# Designing a minibinder against a ribosome hibernation factor

Target, bacterial ribosome hibernation promoting factor (possibly a single domain of it): MKLRIQSINFDATEKLEQHISKKASKLEKFFDEIMNVEVYLKVVKPETAANKQAEIKVSIPNVEFFASKTCDTFEEAADLSLEAIDKQIRKHKEKQAKK

Starting binder, 81 residues: SKKKKGKGKRRIYRINIEIEVEIEDEEDEGEVDNMYFTHEFIIVTEEPEEKVLRKIMERVMEYLEKVMRMVEERIRRRRRR

Predicted starting complex, target first:
């Protein structure tokens, strides 16, 4: 699995990157077909709180999963995005098993 | 002077967008592409209903444009032999 974390217009801390890396590795442990995980972190233009966005793309052969969440922290946003992808992968595998 | 208090209640709007795209050629079922999109956003506001609906539409359209661009790119890649 290849993991890429990109922060837009800010410097992500080592702690944040380690948090995301750990969670992404956990996801791959359950789904070994995962080829790439791309994480994009940015502060979005809402003028108020809860403006930390994590957008995550997970790739499996011929299948792509995208999730994005915006929260008070990047850690929470990434956690929720990976959780959404977990559900998408499980949904996809369930559909494949019914063929 | 009571206008500020009568502006309306603070409401929470949670919007969840889920899009699934499946691309398959009728002649050959061997190459099926699947794309799954999930996007959630929240608006917390005291603004009137009409302004809120406008903001929701704008956010949804922006995300749809992003999705369509990703789907277009996948279609283009699929046609490159």
């Amino acid at each position: 699995m290849k993991l890429r974390i990109q922060s837009i217009n800010f410097d992500a801390t080592e702690k944040l990157e380690q948090h995301i890396s750990k969670k992404a590795s956990k996801l791959e442990k359950f789904f070994d077909e995962i080829m790439n995980v791309e994480v994009y972190l940015k502060v979005v233009k809402p003028e108020t709180a809860a403006n930390k966005q994590a957008e995550i793309k997970v790739s499996i052969p011929n299948v792509e999963f995208f999730a994005s969440k915006t929260c008070d922290t990047f850690e929470e946003a990434a956690d929720l995005s990976l959780e959404a992808i977990d559900k998408q992968i499980r949904k996809h595998k369930e559909k494949q098993a019914k063929k | 002077s009571k206008k500020k208090k009568g502006k309306g209640k603070r409401r929470i709007y949670r919007i969840n967008i889920e899009i699934e795209v499946e691309i398959e050629d009728e002649e050959d079922e061997g190459e099926v592409d699947n794309m799954y999109f999930t996007h959630e956003f929240i608006i917390v506001t005291e603004e009137p209903e009409e302004k809120v609906l406008r903001k929701i539409m704008e956010r949804v359209m922006e995300y749809l444009e992003k999705v369509m661009r990703m789907v277009e790119e996948r279609i283009r890649r699929r046609r490159r032999r």

The site was a β-strand of the target, around E64 to S68, and the helix beside it. The binder's second strand paired with this strand through backbone hydrogen bonds. Binder Y36 and T38 faced the target helix, while M35, F37 and M70 gathered around target F66.

All structures and outcomes here were predicted by a model, and none was measured. Each candidate was built on and compared with the template, the best design up to that point. Mutated positions always belong to the binder.

## The charged rim and the paired strand

The first candidate changed E to W at position 20, where the glutamate formed salt bridges with target K91 and K95. It was predicted to bind more weakly. The tryptophan lay against K91, but the salt bridges were gone, as was the hydrogen bond from binder Y36 to target K95. These lysines probably suited an opposite charge better than a large ring.

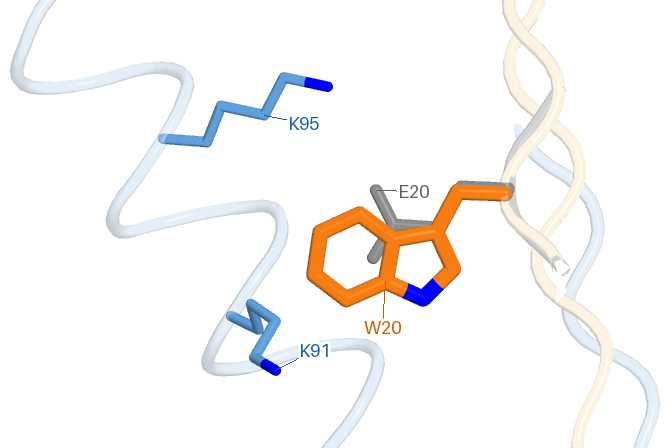
E to W at position 20 near target K91 and K95, with the old side chain gray, the new one orange and target residues blue. Throughout, dashed lines are the polar contacts of just the one model drawn; only those that persist from model to model count as bonds in the text.

Next came E to R at position 31 and R to E at position 74. Both old residues grazed target N62, and R74 also grazed target E64. Computed binding went down. R31 hydrogen-bonded to N62, but E74 sat close to the like charge of E64, and binder E20 lost its bridge to target K91. Repulsion may have outweighed the new bond.

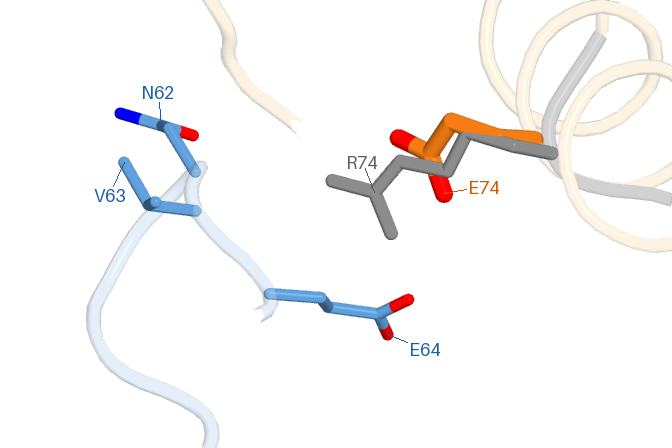
R to E at position 74, with target N62, V63 and E64.

Another candidate combined E to V at position 31, on the fringe of target N62, with F to Y at position 37, whose ring rested on target F66. It underperformed badly in silico. The model could not place the binder reliably, leaving no contacts to explain why.

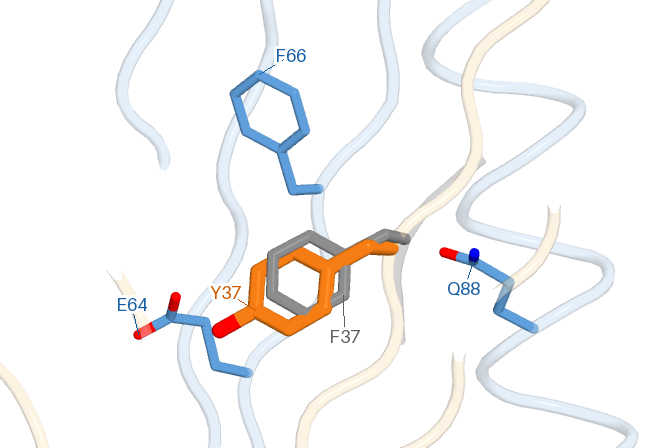
F to Y at position 37, with target E64, F66 and Q88.

E to W at position 20, the partner of target K91 and K95, was then paired with H to Q at position 39, which hydrogen-bonded to target S68. Predicted binding fell steeply, and no dependable pose emerged. The tryptophan alone had cost less, suggesting that losing H39 added to the damage.

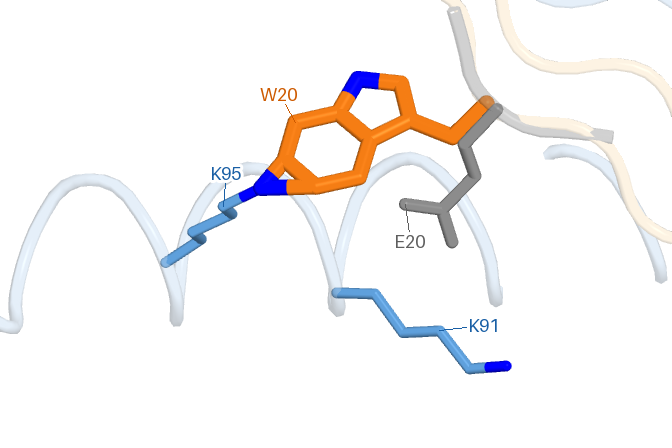
E to W at position 20, with target K91 and K95.

## The binder's helix, loop and strand

E to P at position 62 altered a helix residue with no lasting target contact. The modelled interface deteriorated. The proline made no steady contact either, so the cause was perhaps indirect: proline lacks the backbone NH that helical hydrogen bonding needs.

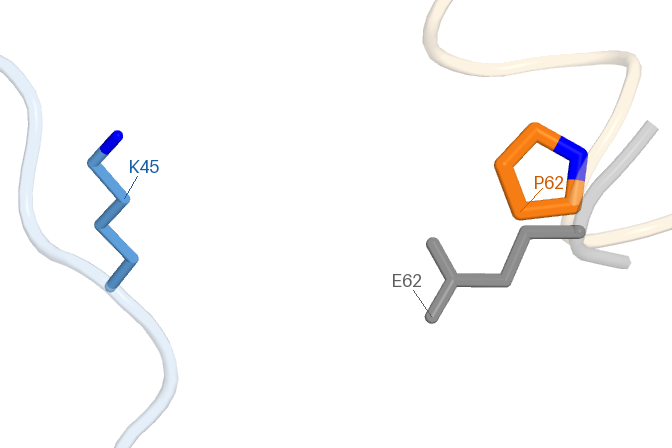
E to P at position 62, with target K45.

F to Y at position 37, against target F66, was tried with Y to L at position 63, which brushed target S68. This candidate was predicted to bind far more weakly. Y37 stayed on F66, L63 made no steady contact, and binder H39 settled against S68. However, binder M35 left F66, and binder Y36 lost its bond to target K95. The disturbance apparently reached both faces of the strand.

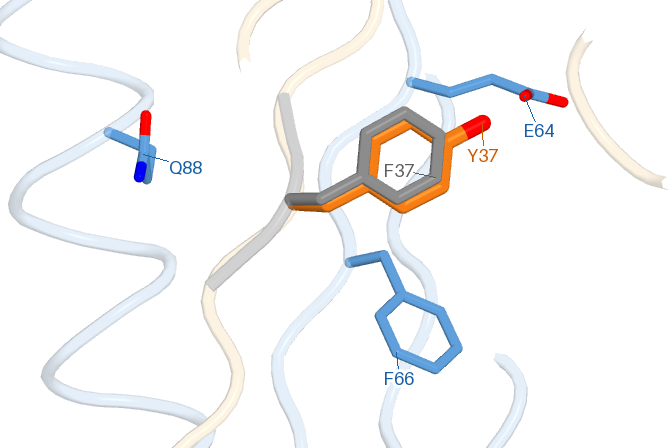
F to Y at position 37, with target E64, F66 and Q88.

## The pocket between the target's strand and helix

The next mutations were E to D at position 31, at the edge of target N62, and Y to W at position 36. The tyrosine nestled among target V63, F65, Q88 and H92, and hydrogen-bonded to H92 and K95. The pair underperformed in silico. D31 had no steady partner. W36 kept the H92 bond and reached target K91, but gave up V63 and K95. Binder E18 and E22 picked up target K91 and K95, respectively, while binder E20 lost K91. These new salt bridges seemingly did not make up for the altered fit.

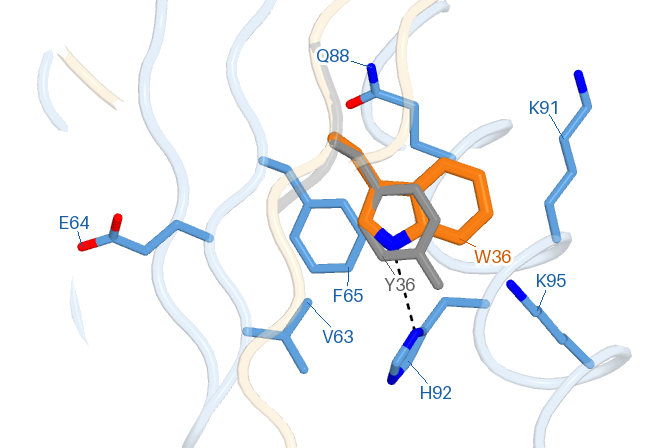
Y to W at position 36, with target V63, F65, Q88, K91, H92 and K95.

E to S at position 31, alone, replaced the glutamate that skimmed target N62. Computed binding was essentially unchanged, and the template stayed. The serine made no steady contact, so the original one had probably mattered little.

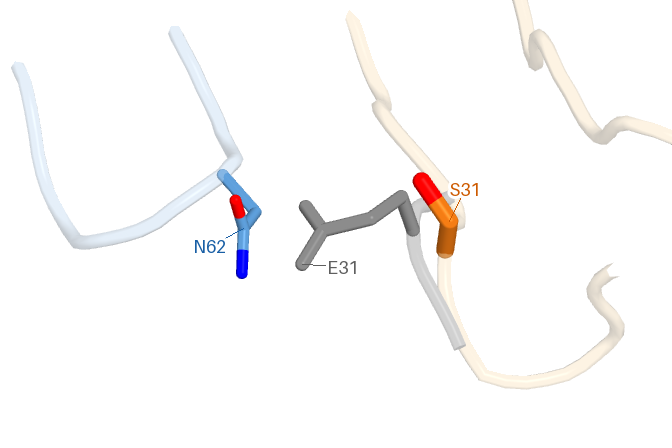
E to S at position 31, with target N62.

N to V at position 34 came with Y to M at position 36. Both old side chains touched target V63 and H92, and Y36 also engaged target F65, Q88 and K95. The modelled interface got worse. Backbone pairing survived and M36 reached target K91, but neither new residue touched H92, and the tyrosine's side-chain hydrogen bonds vanished. Among other shifts, binder E40 lost its bridge to target K69. Purely greasy side chains probably suited this partly polar pocket poorly.

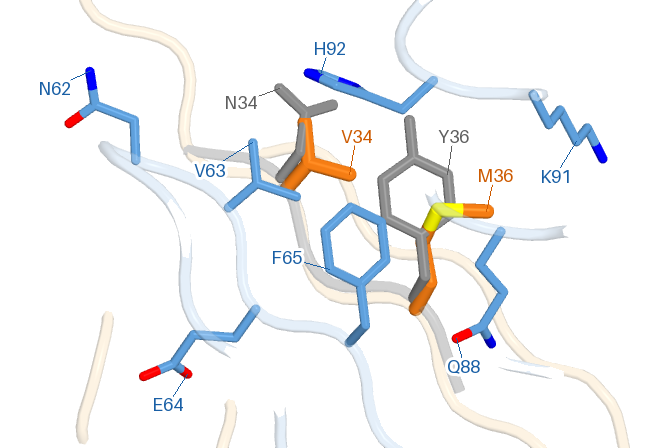
Y to M at position 36 and N to V at position 34, with target V63, F65, Q88, K91 and H92.

Y to F at position 36 removed only the hydroxyl that bonded to target H92 and K95. Predicted binding weakened. The ring still met target V63 and F65, but no longer Q88 or H92. Binder N34 also lost target H92, and binder E20 its bridge to target K91. The hydroxyl likely anchored this region to the target helix.

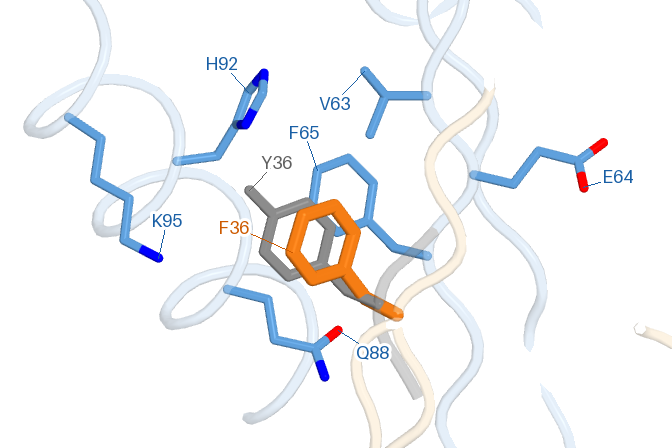
Y to F at position 36, with target V63, F65, Q88, H92 and K95.

## The sheet face around target F66

One candidate carried M to R at position 70, which leaned on target F66, and R to M at position 74, which grazed target N62 and E64. It was predicted to bind more tightly and became the template. R70 kept the F66 contact and added a salt bridge to target E55, while M74 rested against E64. Arginine's long stem and charged tip plausibly suited an aromatic ring near an acid, although neither mutation was tested alone.

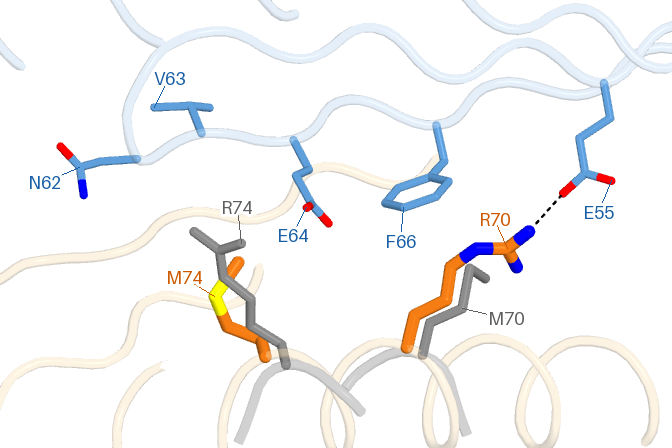
M to R at position 70 and R to M at position 74, with target E55, E64 and F66.

F to M at position 37 and H to S at position 39 replaced partners of target F66 and S68, respectively. Computed binding dropped sharply. M37 still touched F66, but S39 hardly reached S68. Binder T38, R70 and M74 lost their links to target Q88, E55 and E64, in that order. Giving up both rings may have loosened the whole face.

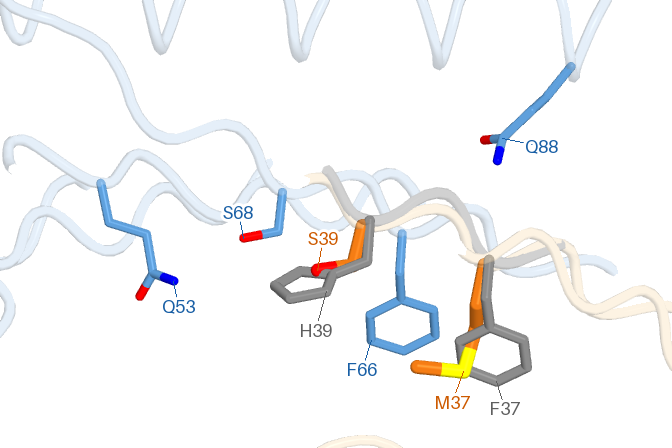
F to M at position 37 and H to S at position 39, with target F66 and S68.

D to S at position 33, lightly touching target N62, accompanied M to E at position 35, which lay on target F66. The candidate fell far behind in silico, with no trustworthy pose. A charge in the hydrophobic cluster could be responsible, but there were no contacts to confirm it.

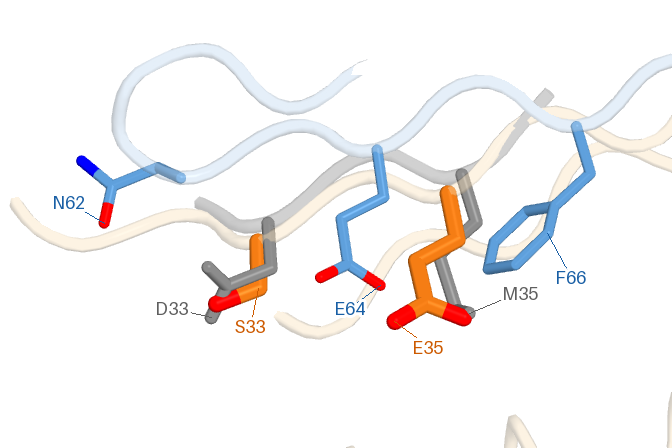
M to E at position 35 and D to S at position 33, with target N62, E64 and F66.

F to Y at position 37, the ring against target F66, was then made alone. It was predicted to bind more weakly. Y37 retained F66, but binder M35 lost it, as had happened alongside L63. The added hydroxyl probably unsettled the cluster.

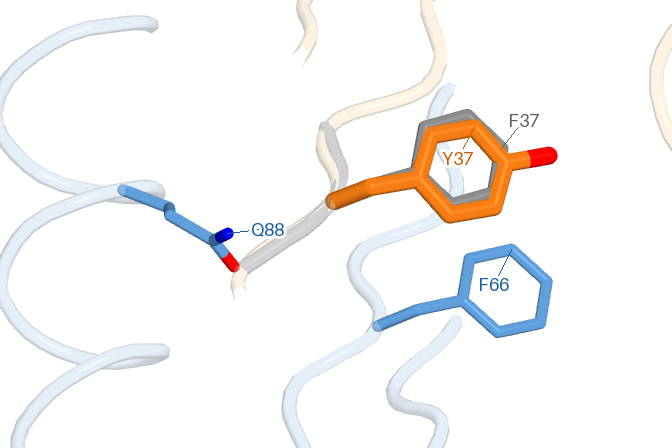
F to Y at position 37, with target F66 and Q88.

## The ends of the paired strand

I to P at position 42 changed a residue without a stable target contact. The modelled interface improved, and this became the template. P42 sat against target T70, and binder E40 gained a backbone hydrogen bond to T70. The rigid ring may have shaped the strand's end so that pairing ran further.

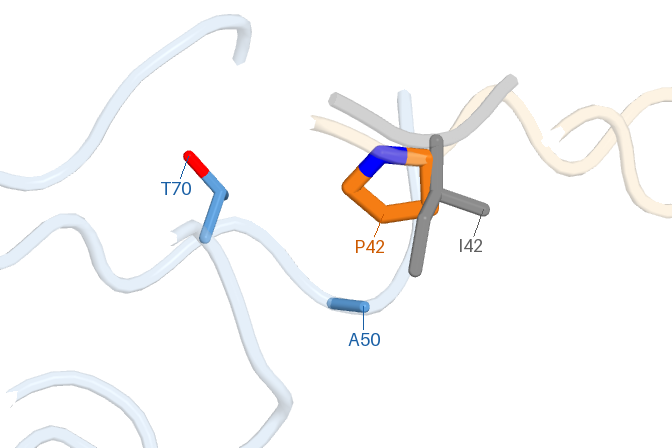
I to P at position 42, with target A50 and T70.

N to E at position 16, which had no steady partner, was joined by V to P at position 32, which skimmed target N62. Computed binding went up, and both mutations were carried forward. E16 formed a salt bridge with target K69, P32 remained peripheral, and binder M74 slipped off target E64. The new charge pair was the most visible explanation, though the proline might have helped by stiffening the loop.

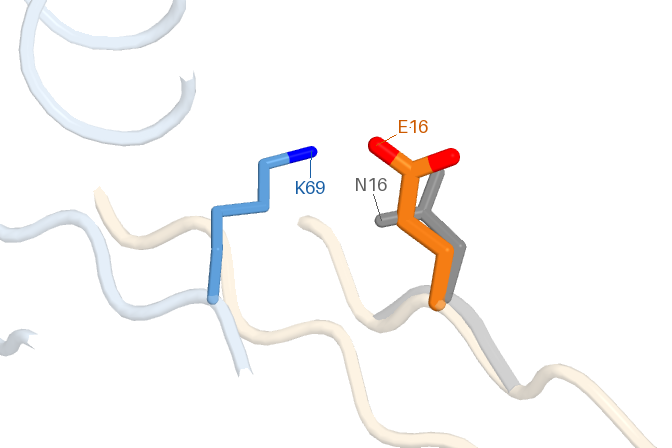
N to E at position 16, with target K69.

## The strand's centre and the flanking charges

F to Y at position 37, on target F66, was combined with T to H at position 38. The threonine fitted against target A67 and A84 and hydrogen-bonded to target Q88. The modelled interface deteriorated greatly. H38 kept the backbone pairing and A67, but lost A84 and Q88 and bonded to target K69 instead. Binder E16 lost K69, and binder M35 again left F66, though Y37 stayed. Histidine was probably too bulky here, compounding the tyrosine's cost.

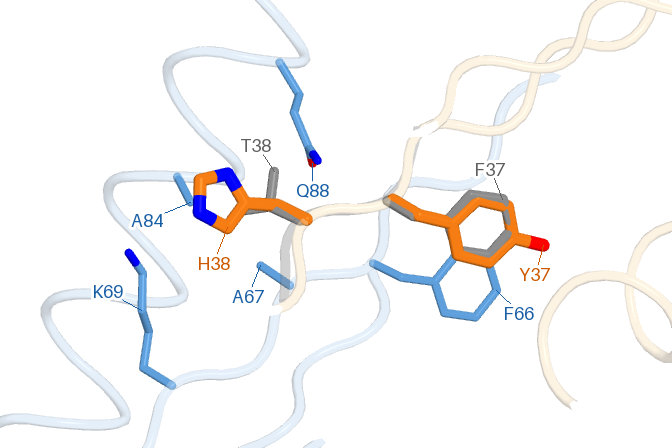
T to H at position 38 and F to Y at position 37, with target F66, A67, K69, A84 and Q88.

E to G at position 20 and K to H at position 66 replaced residues salt-bridged, respectively, to target K91 and K95 and to target E55. The result underperformed in silico. Neither new residue held a steady contact, and binder Y36 lost its bond to K95. Binder E22 took up K95 and binder E31 bonded to target N62, apparently too little to replace the lost charge pairs.

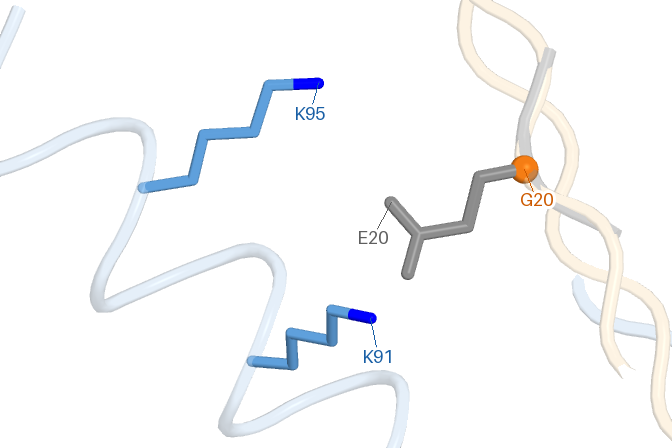
E to G at position 20, with target K91 and K95.

Y to I at position 36, in the pocket by target H92 and K95, was paired with F to E at position 37, on target F66. Predicted binding was much weaker. I36 touched target F65, Q88 and H92, but missed V63 and made no side-chain hydrogen bonds, while E37 stayed on F66. Binder E16, E20 and T38 also lost contacts. Removing an aromatic from each face of the strand likely undermined both.

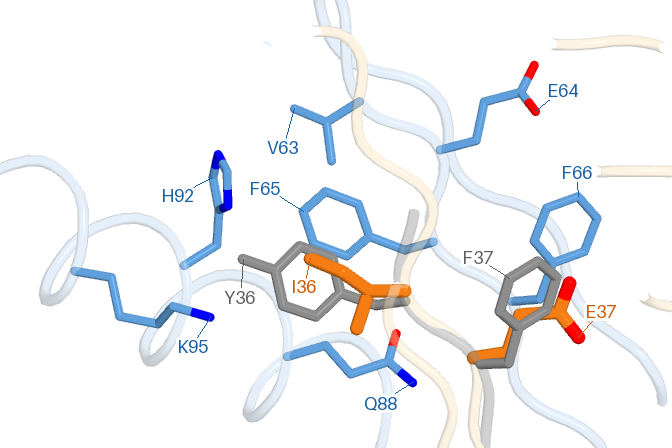
Y to I at position 36 and F to E at position 37, with target V63, F65, F66, Q88, H92 and K95.

## The complete interface

The best design overall was the template carrying E16, P32, P42, R70 and M74: SKKKKGKGKRRIYRIEIEIEVEIEDEEDEGEPDNMYFTHEFPIVTEEPEEKVLRKIMERVMEYLEKVMRRVEEMIRRRRRR

It was predicted to bind far more tightly than the starting binder, with a confidently modelled interface. In this model, binder R59 and R77 bridged to target E47 and E64. Binder R70 still touched target F66, but lay near the like charge of target K57 and no longer bridged to target E55.

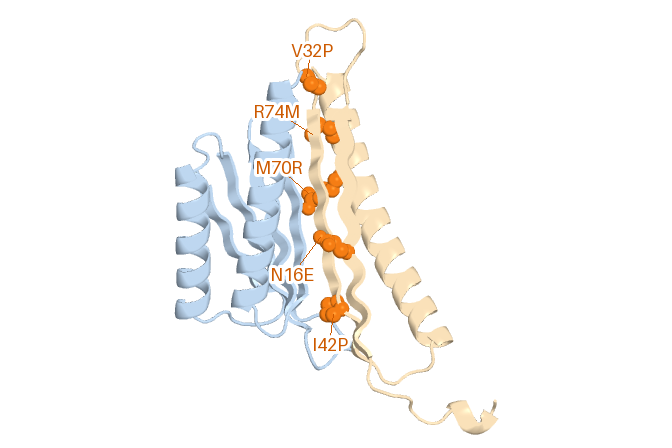
The final complex, with the target pale blue, the binder pale orange and side chains that differ from the start as orange spheres.

The predictions favored a binder strand paired along target N62 to T70, ending in proline at position 42. Toward the target helix, they favored Y36, with both ring and hydroxyl, and a small polar residue such as T38. On the other face, they favored M35 and F37 around target F66, with H39 at target S68. Around that core, the preferred designs had acids at binder positions 16 and 20 for the target's lysines, lysine at 66 for target E55, and R70 together with M74.

The predictions disfavored removing the hydroxyl at binder position 36, adding one at 37, replacing E20, and putting proline in the helix at 62. Combinations with bulk at 38, a replacement for H39, or an acid at 35, 37 or 74 also fared poorly, though those effects were never isolated.